# Fitting a helical minibinder to a TIGR02453 family protein

A surface that mixes aromatic rings with charged side chains poses a double problem: a binder must cover the nonpolar parts without stranding nearby charges away from water or a partner. This site on a bacterial TIGR02453 family protein is such a surface, and here a 72-residue minibinder meets it with two helices. All structures and binding effects below are computed, and confirming them would take experiments.

Target sequence: MTFTGFTSRAFTFLRGLAKHNEKPWFEAHRDSYENDLRAPMIALVDEMDARFGEFAPEMVGDRRRSVFRIHRDVRFSKDKRPYKTNAACWFFHRDVSRARQGERAGESSAAVHGGAGLYFQLAPADCWVGGGLWMPPRPALNMIREALAADHRGFERIVRAPAFAERFGALDAESLLTRTPRGYDADHPAAEWLRYQSFTAGRKMRDAETLGASLPETLEADYRLLLPLVRWLNAALHLQAARRR

Starting binder: KISEEKARFKKNFTDNMMEFNEFLYKEALEDIKEYYGGSKELKKQAKDAYEAQRDLDSRIANSYYDELQAMK

This is the structural model for those sequences.
Amino acid sequence: MTFTGFTSRAFTFLRGLAKHNEKPWFEAHRDSYENDLRAPMIALVDEMDARFGEFAPEMVGDRRRSVFRIHRDVRFSKDKRPYKTNAACWFFHRDVSRARQGERAGESSAAVHGGAGLYFQLAPADCWVGGGLWMPPRPALNMIREALAADHRGFERIVRAPAFAERFGALDAESLLTRTPRGYDADHPAAEWLRYQSFTAGRKMRDAETLGASLPETLEADYRLLLPLVRWLNAALHLQAARRR
Amino acid sequence: KISEEKARFKKNFTDNMMEFNEFLYKEALEDIKEYYGGSKELKKQAKDAYEAQRDLDSRIANSYYDELQAMK
Repeated sequence: MTFTGFTSRAFTFLRGLAKHNEKPWFEAHRDSYENDLRAPMIALVDEMDARFGEFAPEMVGDRRRSVFRIHRDVRFSKDKRPYKTNAACWFFHRDVSRARQGERAGESSAAVHGGAGLYFQLAPADCWVGGGLWMPPRPALNMIREALAADHRGFERIVRAPAFAERFGALDAESLLTRTPRGYDADHPAAEWLRYQSFTAGRKMRDAETLGASLPETLEADYRLLLPLVRWLNAALHLQAARRR
Repeated sequence: KISEEKARFKKNFTDNMMEFNEFLYKEALEDIKEYYGGSKELKKQAKDAYEAQRDLDSRIANSYYDELQAMK
């Protein structure tokens, strides 16, 4: 599928959906959803998957897995709106969690997780590009913490690199524990990082930079800067970087 | 202190990532069905455990979002 770009009609649809977040409105505008949002997002995912073959062969864009639906899962949310007000995609390691899990509790590291990945979101005045590891389950988080204890300097070198910091700022810090987790002293050399429960970074994009055929090139530039973080996290999870095929 | 823009982004990101987690749990359940194919009881127990964990992850993520909104 050839990606030709999102147009301003994508934003018009999303603004309308935000004002009229109801099934009758959505159904009346379904053609715009399909043509102005969903089809271009699928094409973007296909284009990024091809590009990953060059610079991040372990990363996958998959039409079925990488393109998010427009409907919300509201079961556990106070916000009961039935539709998302964004279109988004997520790219992930090709070997994500296919580990067999025994049904018996007690097998370590058997928890399901998606590994670290790369993200793009399209919404009016709310476009974002980012990546990292979001809310890993406890066994995966423990693997990250072991890697931090062994190599916090390598991790710091990545997230404090001038190009990374200039583009994305600091790691997102909204998920910090108030104390160093159990098993680690408060004065541990990696204590700052051991308090994290997610390891993500990103930036807000201007609406204009998301429109048109150049978006894949823009995303690739940001993803190349995020890739060291994504690879460090995935390596801690035994999801190895690839050089070829 | 989290900005209003970042909080909105995190809410939207959470909605999307719960969908990806759902996909991962479905894939894990396919593996479990194959692994325990000879025992209806073991498949049910594994399915219930995975669904309980999925629902717990969703509750944690939404509670986290509620905390972020309160910090605005």

Each variant changes the binder and is compared with the parent sequence, the best design up to that point. Changes carry forward only where stated.

## Polar contacts along the helices

Q: What does Asp15Glu do in the first helix?

A: Computed binding goes up sharply, and this variant becomes the parent sequence. Both acids form a salt bridge with target Arg72, but glutamate also rests against that arginine and target Lys84. Its extra methylene probably gives it a better reach into this basic patch.

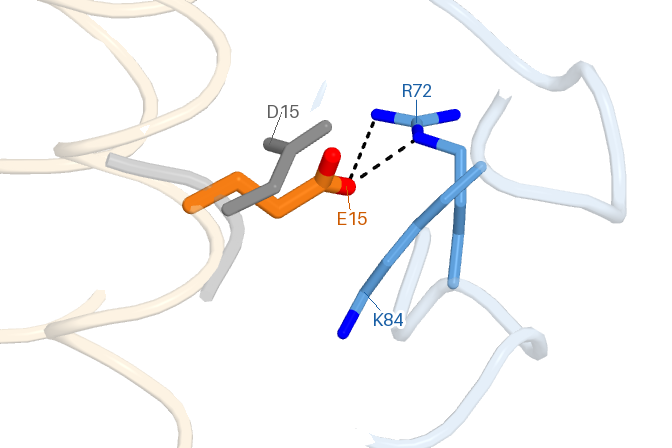
Asp15Glu, with the old side chain in gray, the new one in orange, and target Arg72 and Lys84 in blue. Only one of the repeated predictions is pictured each time, with dashes for its possible hydrogen bonds; the text follows the consensus of the predictions, so the two can differ.

Q: How does Phe23Leu fare further along that helix?

A: Predicted affinity is about the same. Leucine lies against target Arg65 as phenylalanine does, suggesting that this contact needs no ring.

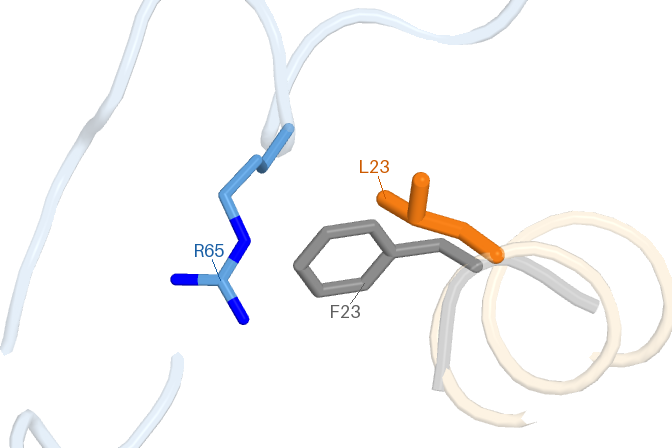
Phe23Leu beside target Arg65.

Q: What about Asn62His in the second helix?

A: Computed binding holds steady. Either polar side chain sits against target Phe76.

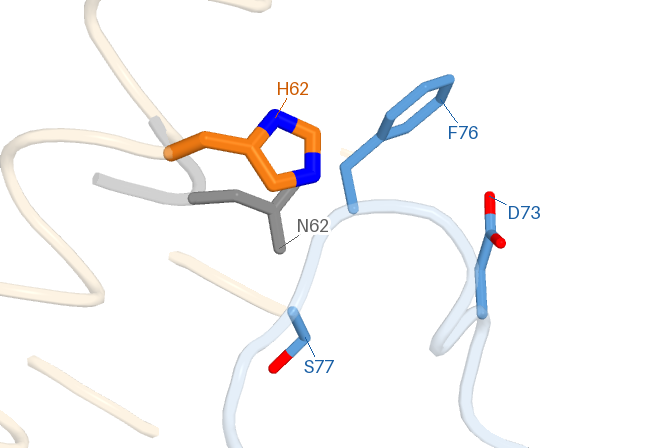
Asn62His with target Asp73, Phe76 and Ser77.

## The aromatic patch and neighboring loops

Q: What follows from Met18Leu + Tyr25Ser + Ala49Met?

A: The predicted effect is negative. Leu18 settles against target Trp134, but Ser25 loses tyrosine's hydrogen bond to the backbone of target Val112, and Met49 finds no lasting partner. Binder Phe13 also parts from target Trp90. No single change can be blamed.

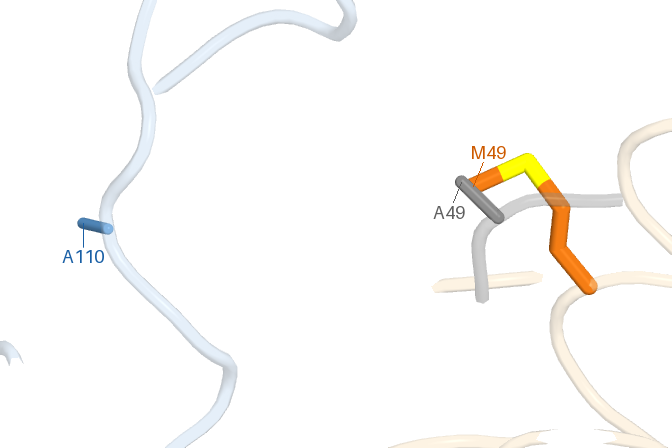
Ala49Met near target Ala110.

Q: How does Met17Asn + Phe20Val + Gln53Trp compare?

A: Computed binding goes down steeply. Position 17 loses target Trp90, the smaller Val20 no longer reaches target Phe92, and Trp53 gives up glutamine's contacts with target Ala110 and Ala111. Poorer coverage of the aromatic patch is a plausible cause.

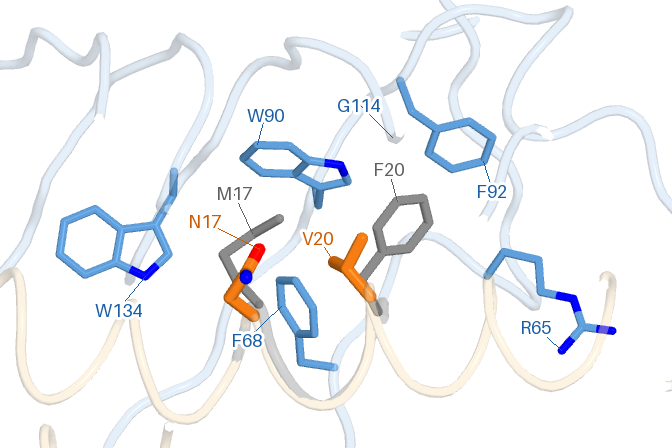
Phe20Val and Met17Asn among target Phe68, Trp90, Phe92 and Trp134.

Q: What does Phe13Leu do alone?

A: It is expected to leave affinity much as it is. Leucine loses target Trp90 but still meets target Tyr119 and Trp134, which apparently suffices.

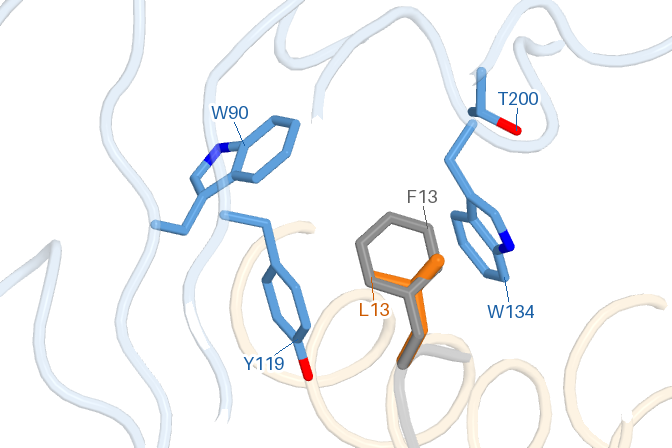
Phe13Leu with target Trp90, Tyr119 and Trp134.

## The polar rim

Q: What comes of Arg8Asn + Tyr25Arg + Asp31Glu?

A: The combination is expected to enhance affinity, and it becomes the parent sequence. Asn8 hydrogen-bonds to target Asp126, which arginine only leans on, while Arg25 lets go of target Val112. Position 31 trades a salt bridge with target Arg100 for contact with target Arg98 and a hydrogen bond to the backbone of target Ala99. The binder also shifts, so the gain cannot be pinned on one contact.

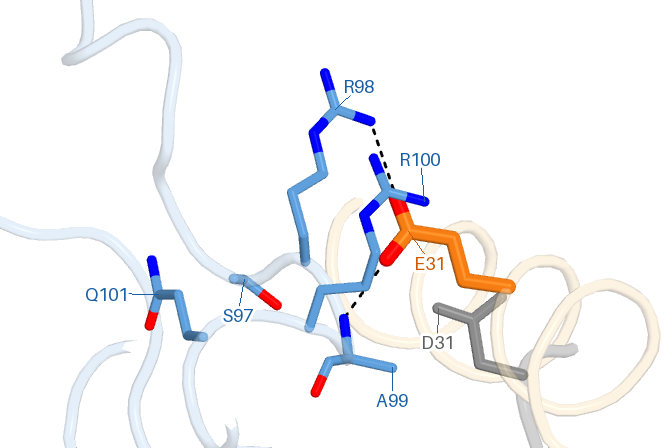
Asp31Glu beside target Arg98, Ala99 and Arg100.

Q: Where does Lys11Tyr + Met18Ile + Glu31Asp lead?

A: The predicted effect is neutral. Lys11 pairs with target Asp79 but sits near the like charges of target Arg72 and Arg81. Tyrosine hydrogen-bonds to Arg72 and Asp79 instead, perhaps an even trade. Position 18 stays off the target, and Asp31 loses target Ala99.

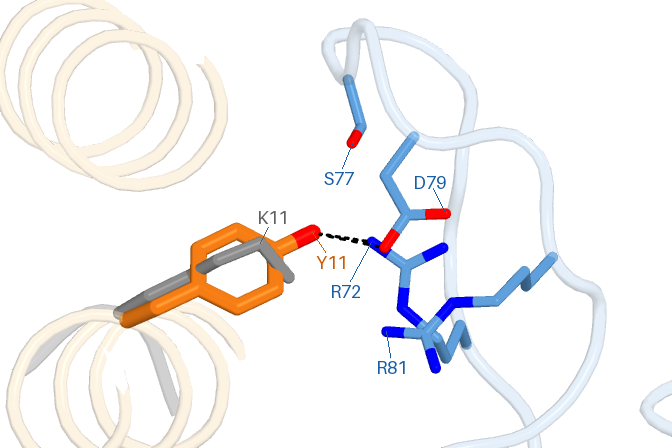
Lys11Tyr with target Arg72, Asp79 and Arg81.

Q: And Asn12Gln + Phe13Leu + Glu31Ser?

A: This variant is expected to reduce affinity greatly. Gln12 gains a hydrogen bond to target Gln121, but Leu13 loses target Trp90 and Ser31 leaves target Arg98 and Ala99. Phe13Leu is tolerated alone in the earlier parent sequence, so suspicion falls on the other changes or the combination.

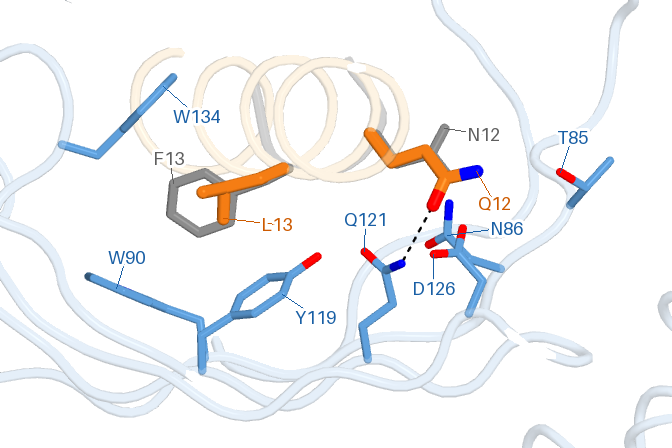
Phe13Leu and Asn12Gln with target Asn86, Trp90, Tyr119 and Gln121.

Q: What happens with Glu31Asp by itself?

A: Computed binding hardly moves, although the shorter acid loses target Arg98 and Ala99 and only grazes target Ser97. The earlier gain therefore probably owes more to Arg8Asn, Tyr25Arg or both.

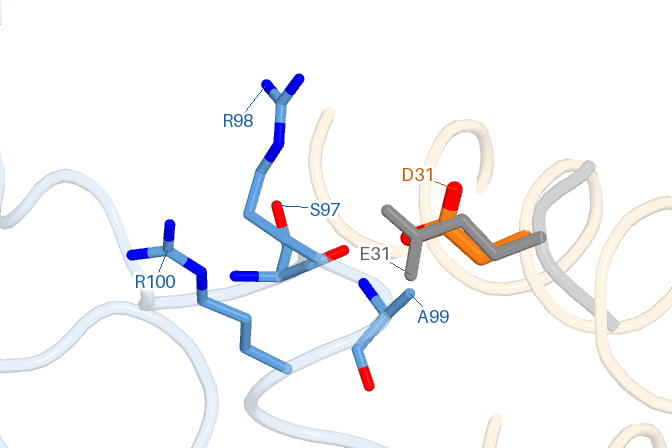
Glu31Asp near target Ser97, Arg98 and Ala99.

## The basic loop and the central face

Q: What is the effect of Glu15Arg + Leu42Tyr + Asn62Asp?

A: The predicted effect is strongly negative. Arg15 pairs with target Asp79, but replaces the salt bridge to target Arg72 with a like charge close to it and to target Arg81. Asp62 loses asparagine's hydrogen bonds to the target backbone at Phe76 and Lys78, and Tyr42 makes no stable contact. Repulsion and lost hydrogen bonds may both contribute.

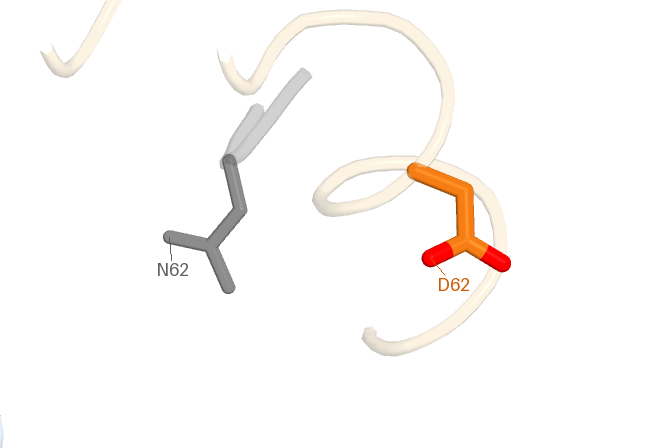
Asn62Asp, with the old binder overlaid on the new pose and no target residue near enough to draw.

Q: How does Phe20Leu + Tyr64Met + Asp66Trp turn out?

A: Computed binding goes down a long way. Leu20 falls short of target Phe92, as valine does. The second helix also loses Tyr64's hydrogen bond to target Glu174 and Asp66's salt bridge with target Lys78, and the binder repositions. Any of these could matter.

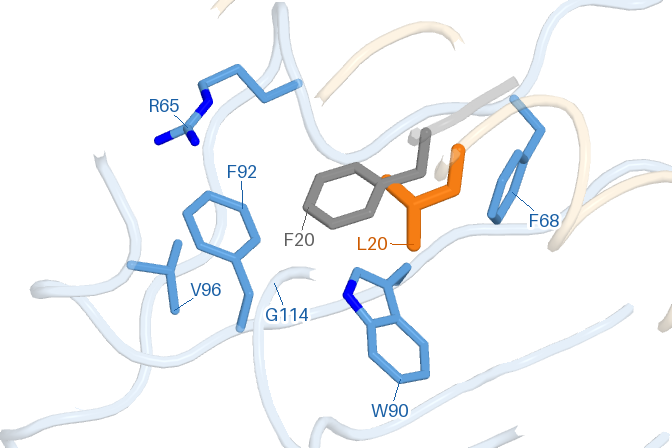
Phe20Leu facing target Phe68, Trp90 and Phe92.

Q: What about Asn8Glu + Phe9Tyr + Ala46Trp?

A: Expected affinity stays level. Tyr9 keeps a ring against target Tyr119 and Trp128. Glu8 drops the hydrogen bond to target Asp126, while Trp46 reaches target Ala99 and Val112, possibly compensating.

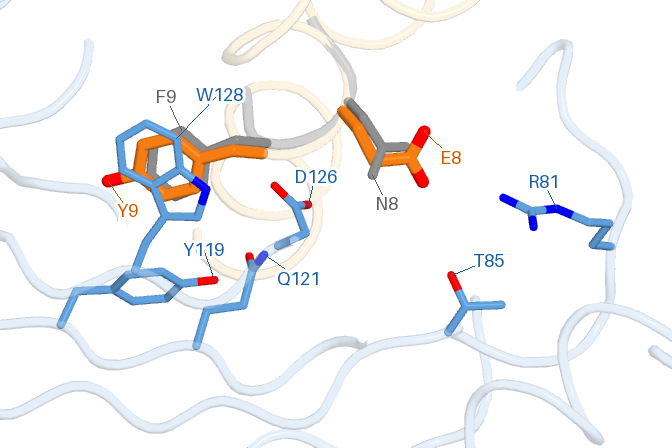
Phe9Tyr and Asn8Glu with target Tyr119, Asp126 and Trp128.

Q: What does Glu15Trp do?

A: It is expected to reduce affinity severely. Tryptophan lies against target Arg72 and Asp73 but cannot form glutamate's salt bridge, and the binder moves. Bulk appears to be no substitute for negative charge here.

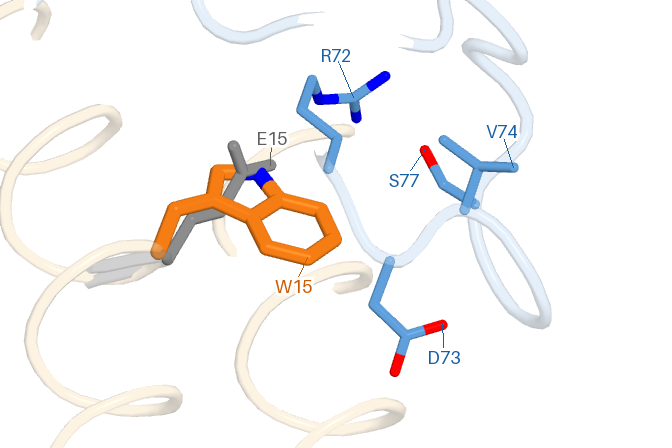
Glu15Trp beside target Arg72 and Asp73.

## The strands and the first helix's opening turns

Q: How does Glu5Asp + Phe23Trp + Asp66Glu perform?

A: Computed binding is essentially unchanged. Asp5 and Glu66 preserve the salt bridges to target Lys204 and Lys78, respectively. Trp23 keeps target Arg65 and adds target Phe92, with no evident net benefit.

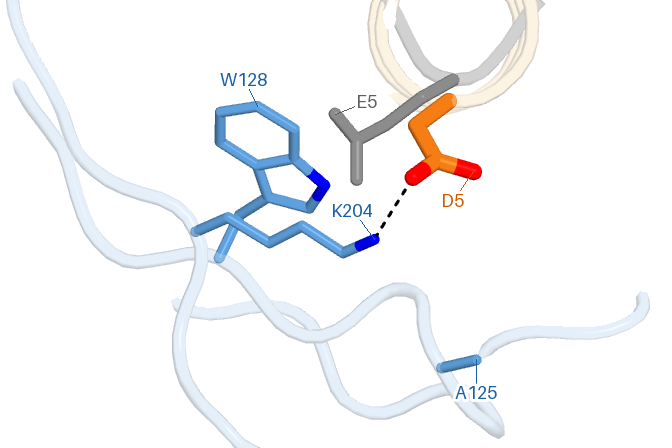
Glu5Asp with target Trp128 and Lys204.

Q: What results from Lys10Leu + Phe13Leu + Tyr36Phe?

A: A large negative effect is predicted. Leu10 forfeits the salt bridge to target Asp172, and Leu13 again loses target Trp90. Lacking a hydroxyl, Phe36 gives up the hydrogen bond to target Glu103. The lost polar links are plausible causes, though the binder's placement changes too.

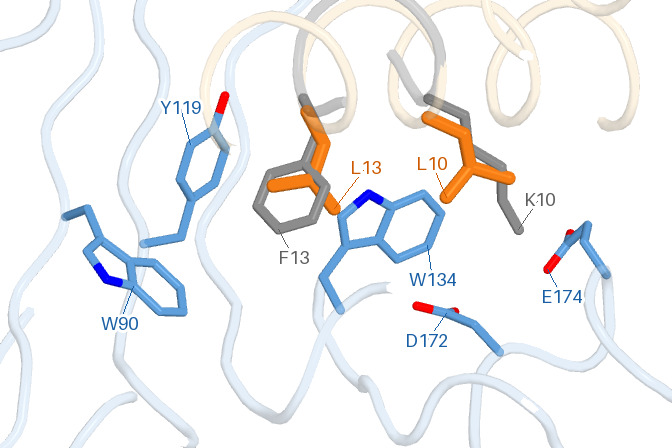
Phe13Leu and Lys10Leu with target Trp90, Trp134, Asp172 and Glu174.

Q: And Phe9Asn + Tyr35Gln + Tyr64His?

A: Computed binding goes down markedly. Asn9 hydrogen-bonds to target Trp128 but loses target Tyr119 as the binder shifts. Position 35 remains off the target, and His64 bonds to target Glu174 through their backbones. The missing ring at position 9 is a likely cause, though it is not tested alone.

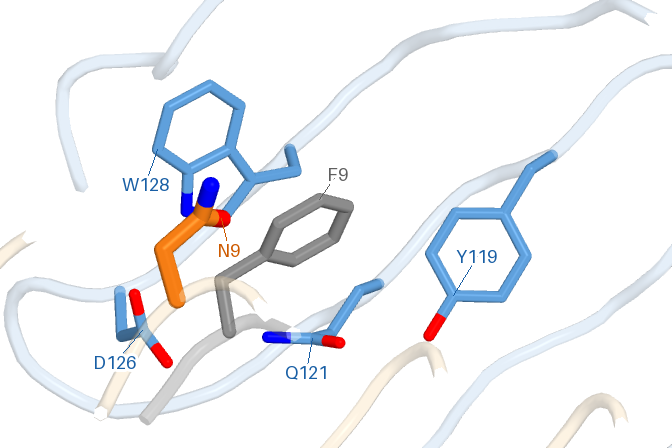
Phe9Asn near target Tyr119 and Trp128.

Q: What does Glu5Trp + Asn12Tyr + Ile32Leu bring?

A: These changes are expected to reduce affinity substantially. Trp5 still touches target Trp128 and Lys204 but loses the salt bridge. Tyr12 presses against target Asn86 and Gln121, which asparagine merely brushes, and Leu32 meets target Ala105. The binder moves, perhaps to accommodate the larger rings.

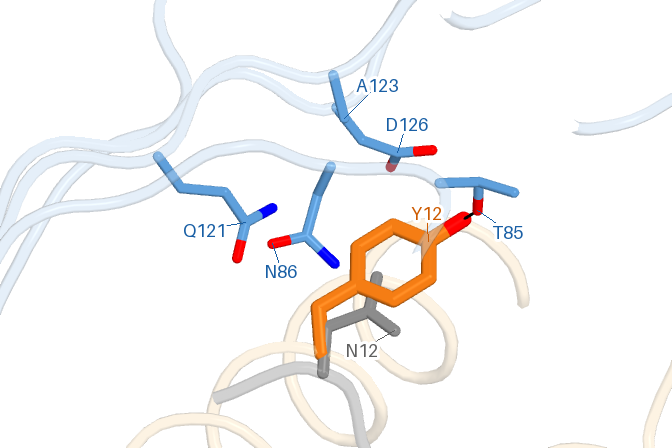
Asn12Tyr among target Thr85, Asn86, Gln121 and Ala123.

## The whole interface

The best design carries Arg8Asn + Asp15Glu + Tyr25Arg + Asp31Glu. Its computed binding is far better than the starting binder's, and its interface is predicted with confidence.

Final binder: KISEEKANFKKNFTENMMEFNEFLRKEALEEIKEYYGGSKELKKQAKDAYEAQRDLDSRIANSYYDELQAMK

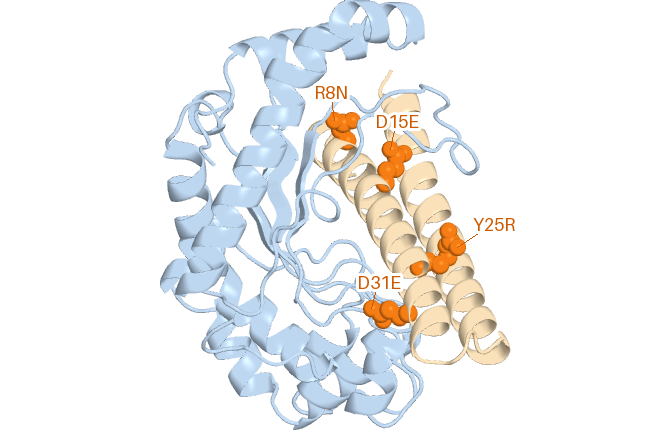
The final complex, with the target pale blue, the binder pale orange and side chains that differ from the start as orange spheres.

The predictions most clearly favor glutamate at binder position 15, paired with target Arg72. Single changes show both aspartate and tryptophan to be much poorer, suggesting that reach and charge each matter.

They also appear to favor aromatic rings at binder position 9, against target Tyr119 and Trp128, and at position 20, against target Phe68, Trp90 and Phe92. Around these, they lean toward acids at binder positions 5 and 66, lysine at 10, a compact asparagine at 12, and the hydrogen bonds of binder Tyr36, Asn62 and Tyr64. These preferences come from combined changes and are less certain, as is the case for keeping binder Asn8 and Arg25.

There is modelled latitude at binder position 23 for leucine or tryptophan, and at 31 for either acid. Leucine at 13 is tolerated alone, though both combinations containing it fare badly. The predictions argue against shrinking the side chains at 9 and 20, removing or reversing the charge at 15, and trading the surrounding salt bridges for nonpolar bulk.